# A nanobody against Listeriaceae pyruvate kinase

The nanobody covers a surface of Listeriaceae pyruvate kinase made of a patch of strands and loops and a neighbouring helix, where aliphatic side chains lie among lysines and arginines. All structures and binding outcomes here come from computation, not from experiment.

Target sequence, possibly a single domain of the enzyme: MKKAILDQVEDGKAVFLLEPNQQTWTIPQAELPAGIHEGSSVIIQGKKITLDTKTTAENKARIAAKLEQLRNKK

Starting nanobody: QLQLVESGGGLVQAGGSMRLSCAASRNLGFFEIGWHRQAPGKQRELVAKILLGLASYADSVKGRFTISRDNTKNTVYLQMNSLKVEDTAVYYCAAYYVFMGSEYWGQGTQVTVSS

At the outset, CDR2 lies along the target helix, while CDR1 and CDR3 touch both the helix and the strand patch. Each round mutates the template, meaning the best design so far. Residues of the enzyme are marked "target", and all others belong to the nanobody.

## CDR3 on the strand patch

Round 1 puts positive charges into CDR3 with Y97R and Y104K, and the variant ranks worse. In the template, Y97 rests on target I5, L17 and Q22, while Y104 hydrogen-bonds to target Q22 and the backbone of target N21. The variant cannot be placed reliably, so its contacts are unknown. Flexible, charged chains may be poor substitutes for these rings. The starting design stays.

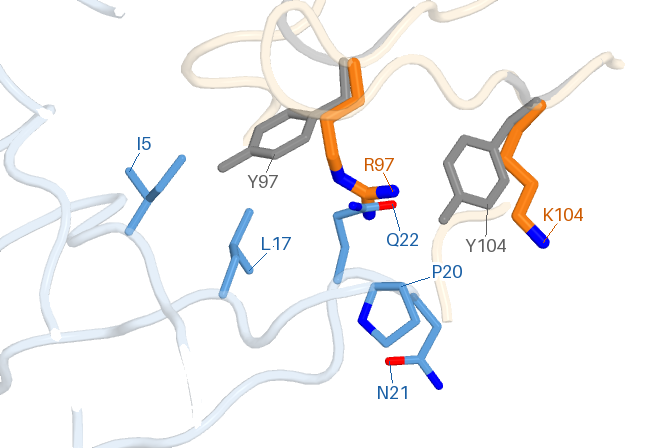
Y97R and Y104K, overlaid on the template pose near target I5, L17, N21 and Q22, with old side chains gray, new ones orange and target residues blue. Throughout, dashed lines are the polar contacts of just the one model drawn; the text follows the consensus of the predictions, so the two can differ.

## CDR1 and CDR2 around the helix

Round 2 combines G29K in CDR1 with L54V in CDR2 and is predicted to strengthen binding. G29 only grazes target D7, whereas K29 forms a salt bridge with target E38. The smaller V54 keeps leucine's contacts with target L67, L70 and R71. Elsewhere, Y97 leaves target I5 and F99 loses its backbone hydrogen bond to target R62. The new charge pair plausibly helps, though neither mutation is tested alone. Both enter the template.

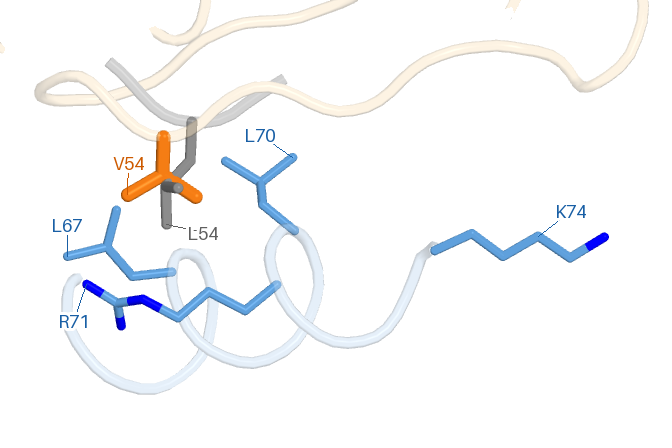
L54V beside target L67, L70, R71 and K74.

In round 3, N27G and E32D in CDR1 make binding less likely, by the model. Glycine gives up the hydrogen bond and packing of N27 against target Q8. Aspartate keeps the charge of E32 but is a methylene shorter, and the salt bridge to target K66 fades to a marginal contact. Either loss could matter, and neither mutation is kept.

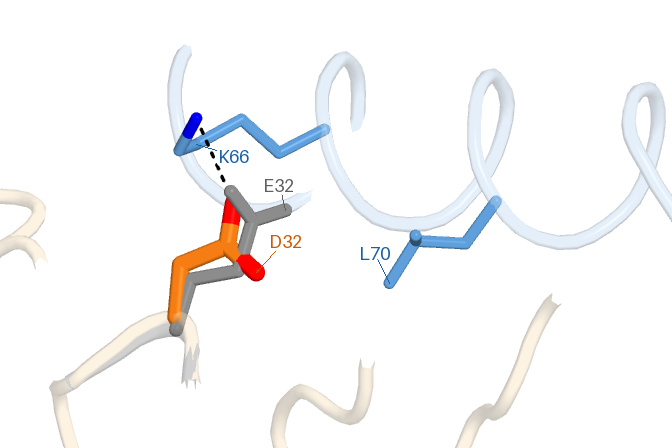
E32D near target K66 and L70.

Round 4 tries K49R and L51H in CDR2 and ranks far worse. The template's K49 leans on target L70, and L51 sits against target K66, L67 and L70. No trustworthy pose emerges for the variant. A polar histidine may suit this greasy stretch of helix poorly, or the bulkier arginine may not fit. The template is unchanged.

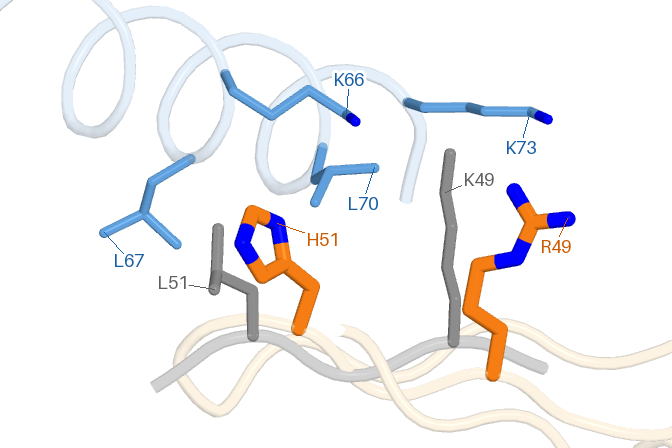
L51H and K49R with target K66, L67, L70 and K73.

## Loops spanning helix and strands

Round 5 makes F99D and M100K in CDR3, which are expected to reduce affinity sharply. F99 spans target I5, G39, N59 and I63, but D99 merely brushes target R62. K100 also settles on target R62, abandoning methionine's contacts with target I5, E19 and Q22. Y97 regains target I5, while F30 loses target I63. The likely cost is the loss of nonpolar packing between strands and helix, and both mutations are dropped.

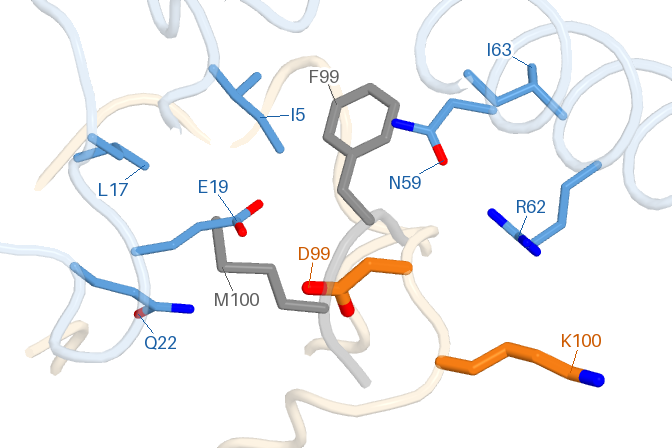
F99D and M100K among target I5, E19, Q22, N59, R62 and I63.

With F31W and E32I in CDR1, round 6 ranks better. The larger W31 lies against target Q22, which phenylalanine hardly reaches. I32 gives up the salt bridge and only skims target K66. F99 recovers its backbone hydrogen bond to target R62, while Y104 loses its bond to target Q22. The gains apparently outweigh the losses, suggesting that the salt bridge is dispensable in this setting. Both mutations carry forward.

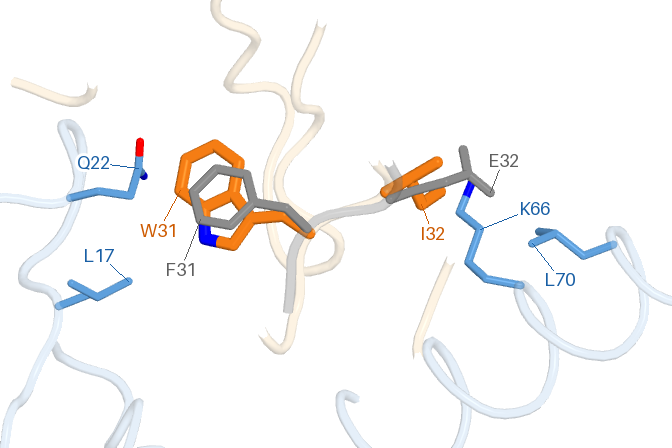
F31W and E32I with target L17, Q22, K66 and L70.

Round 7 brings L52D and V54I in CDR2 together with Y97F in CDR3, and predicted binding weakens greatly. L52 packs against target L67, which D52 scarcely meets. I54 keeps valine's partners, and F97 holds target L17 and Q22 while adding target I5. CDR1 contacts shift too: R26 pairs with target D7, and both R26 and W31 lose target Q22. A carboxylate beside the helix's nonpolar face is a reasonable suspect, though it is not isolated. The template stands.

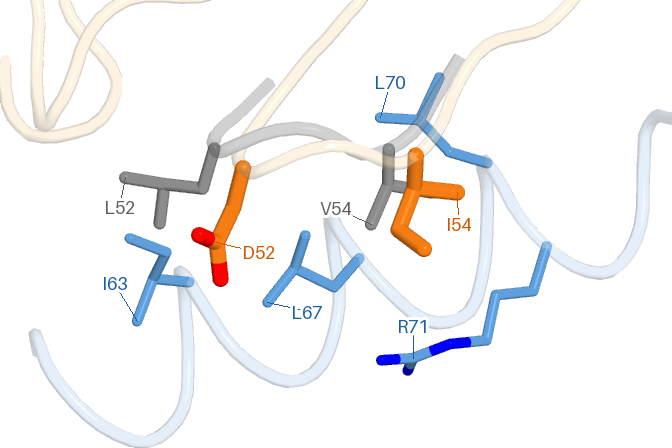
V54I and L52D beside target I63, L67, L70 and R71.

Round 8 pairs R26L in CDR1 with M100F in CDR3 and is expected to enhance affinity. M100 touches target E19 and P20. F100 keeps these, extends to target I5, L18 and Q22, and makes a backbone hydrogen bond to target Q22. L26 surrenders arginine's contact with target L17 and its bond to the backbone of target Q22.

Nearby, Y97 gains target I5 and a hydrogen bond to target D7, and Y104 replaces S102 in bonding to target Q22. A broad ring seems to fill this patch better than methionine, although R26L may also contribute. Both join the template.

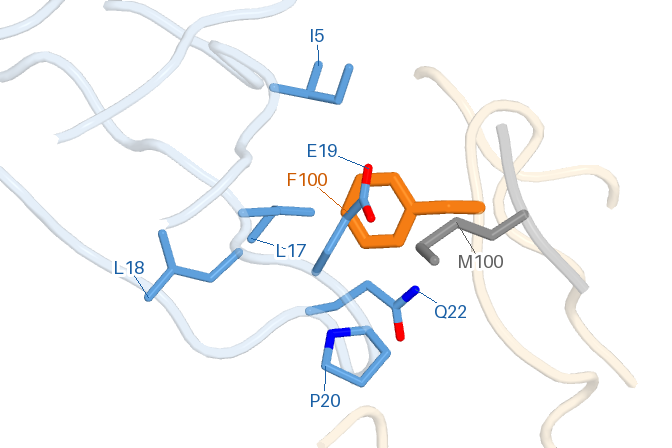
M100F against target I5, L17, L18, E19, P20 and Q22.

## CDR3 and its neighbours

Round 9 changes CDR3 through Y97F, V98T and F100P, and the result ranks far worse. F97 keeps its packing but has no hydroxyl to offer target D7. T98 stays on target K66 and loses target I63. P100 retains only a faint touch on target Q22 in place of the ring's wide footprint, and proline may also distort the loop. New CDR1 contacts with target D7, E10 and L17 evidently do not compensate, and nothing is kept.

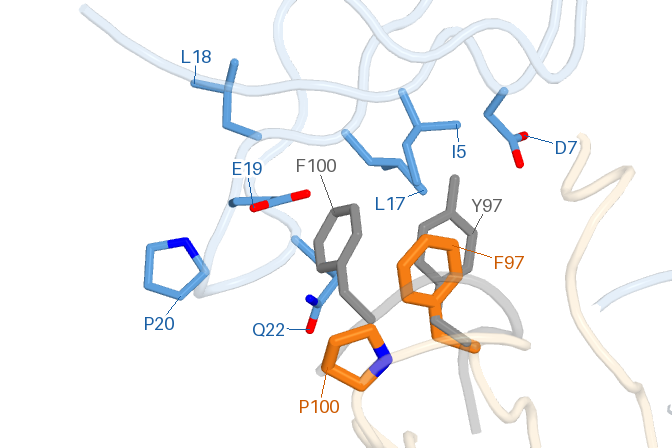
F100P and Y97F with target I5, D7, L17, E19, P20 and Q22.

In round 10, I32E in CDR1 plus Y96E and E103D in CDR3 yield a design that is more likely to bind, by the model. The restored E32 turns simple packing on target K66 into a salt bridge. E96 just reaches the same lysine, where Y96 has no lasting contact, and position 103 stays clear of the target. Y97 adds packing on target D7, while F30 loses target I63. Extra negative charge probably complements the basic helix. All three mutations pass into the template.

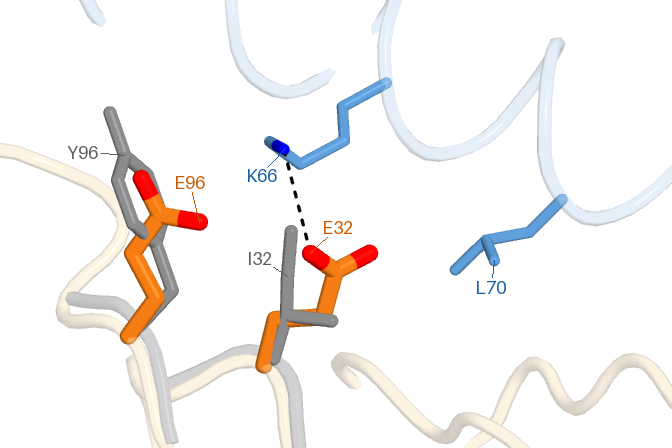
I32E and Y96E near target K66 and L70.

Round 11 tests Y97H and F100L in CDR3 and is predicted to weaken binding substantially. H97 only grazes tyrosine's partners and loses the hydrogen bond to target D7. L100 keeps target I5, E19 and Q22, but not target L18, target P20 or the backbone hydrogen bond. Y104 also loses its bonds, although S102 gains one to target Q22 and F30 and L52 reach target I63. The smaller side chains appear to underfill the strand patch, and both are discarded.

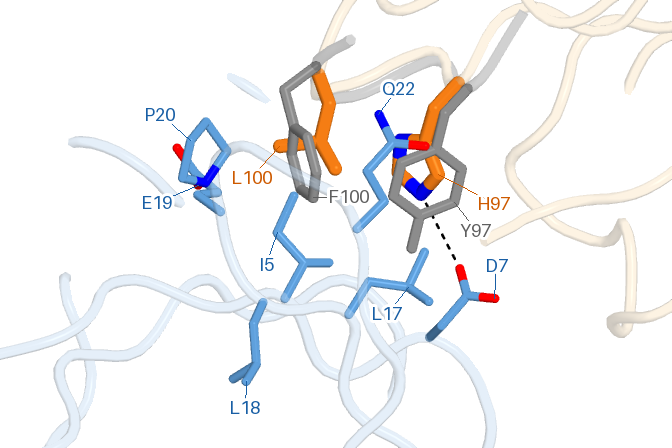
F100L and Y97H with target I5, D7, L17, L18, P20 and Q22.

Y97F and F99W, the CDR3 mutations of round 12, rank far worse. F97 loses target I5 and D7, including the hydrogen bond. W99 covers the same residues as phenylalanine but lacks its backbone bond to target R62. Next door, F100 loses target L18 and P20 and its bond to target Q22, while E96 and V98 engage target K66. Even aromatic swaps may unsettle how this loop sits, so the template keeps Y97 and F99.

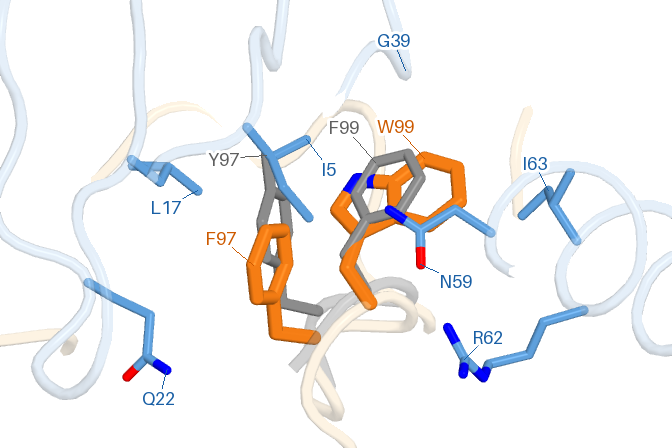
F99W and Y97F among target I5, L17, Q22, G39, N59, R62 and I63.

Round 13 introduces Y57P in CDR2 and Y97V in CDR3, and expected affinity falls steeply. V97 loses target I5 and D7 and hardly reaches target L17 and Q22. L28 picks up target D7 and L17, but W31 leaves target Q22 and L51 leaves target L70. Valine is probably too short to replace the ring. Position 57 has no stable contact in either design, so contacts cannot explain any effect of the proline. Neither mutation is retained.

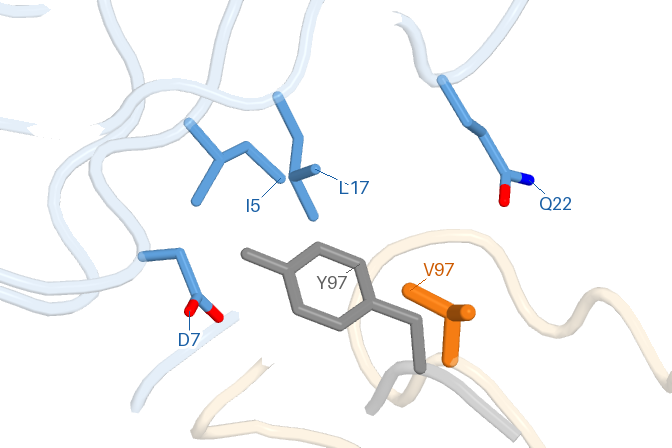
Y97V beside target I5, D7, L17 and Q22.

Round 14 combines E32W in CDR1 with V98D and Y104S in CDR3, and the model finds binding far less likely. W32 rests on target K66 without a salt bridge. D98 forms salt bridges with target R62 and K66, but gives up valine's packing on target I63 and its backbone bond to target R62. S104 loses tyrosine's bonds to target N21 and Q22. The new charge pairs seem unable to repay these losses, and the template holds.

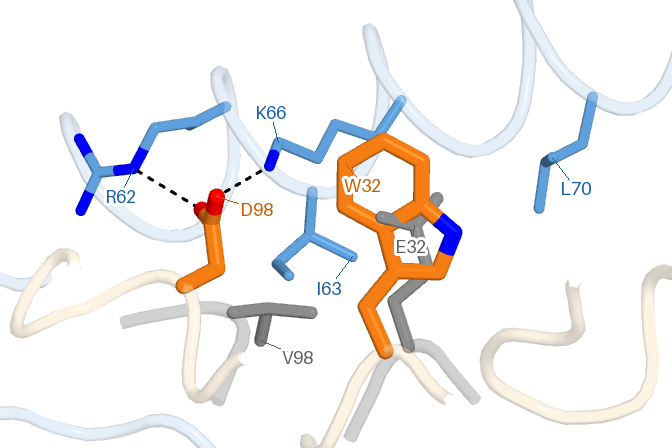
V98D and E32W with target R62, I63, K66 and L70.

For round 15, L26F in CDR1 with Y97T and Y104L in CDR3 ranks far worse. Position 26 remains peripheral, shifting its light touch from target Q22 and T24 to target D7. Neither T97 nor L104 keeps a steady hold on the target, so the packing and hydrogen bonds of the tyrosines disappear. That probably outweighs scattered gains, such as L2 meeting target Q22. None of the mutations carries forward.

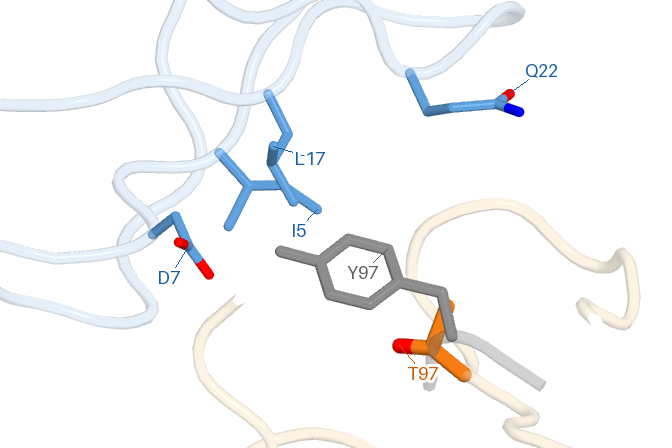
Y97T near target I5, D7, L17 and Q22.

Round 16 makes S56T in CDR2 and V98D in CDR3, and predicted binding is much weaker. Position 56 moves from target K73 to target L70. D98 lies against target R62 and, along with E96, pairs with target K66, but again loses target I63 and the backbone bond. Its neighbour Y97 lets go of target D7 and Q22. As in round 14, aspartate may cost more in fit than it gains in charge, although S56T could share the blame. Both are left out.

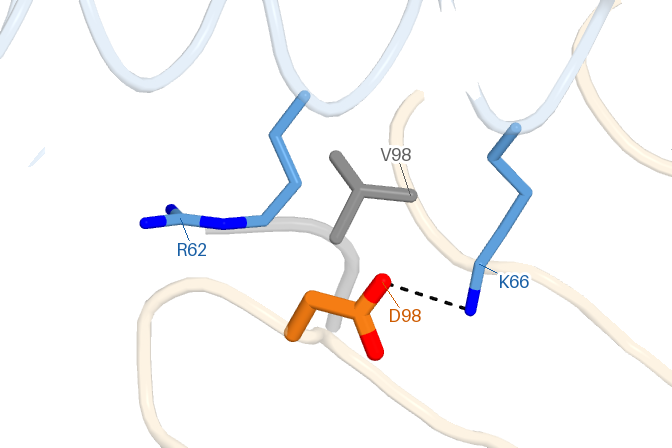
V98D near target R62 and K66, with the template overlaid on the variant's pose.

## The whole interface

The best design is the template from round 10, which ranks far better than the start and has a confidently predicted interface. It carries R26L, G29K, F31W, L54V, Y96E, M100F and E103D, with position 32 back to glutamate.

Final nanobody: QLQLVESGGGLVQAGGSMRLSCAASLNLKFWEIGWHRQAPGKQRELVAKILLGVASYADSVKGRFTISRDNTKNTVYLQMNSLKVEDTAVYYCAAEYVFFGSDYWGQGTQVTVSS

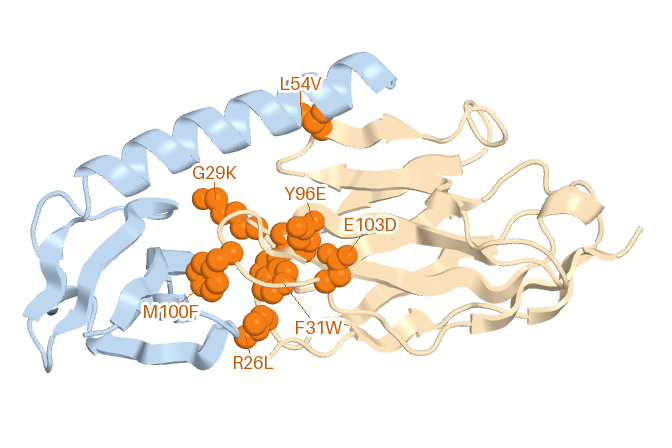
The final complex, with the target pale blue, the nanobody pale orange and side chains that differ from the start as orange spheres.

The predictions favor an aromatic CDR3 fitted closely to the strand patch and the adjoining helix. Y97 supplies a ring for target I5 and L17 and a hydroxyl for target D7. F99 bridges target I5 and I63, F100 spreads over the turn around target P20, and Y104 hydrogen-bonds to target N21 and Q22. Every variant replacing Y97 ranks lower, although mutations always come in groups, so each single-position preference is an inference.

Along the helix, the favored side chains are aliphatic: V98 on target I63, and L51, L52 and V54 around target L67 and L70. CDR1 adds W31 against target Q22 and complementary charges, with K29 facing target E38 and E32 facing target K66, though the latter pair appears negotiable. The predictions disfavor putting charged or polar residues at the nonpolar contacts, shrinking the CDR3 rings, and trading close packing for extra salt bridges.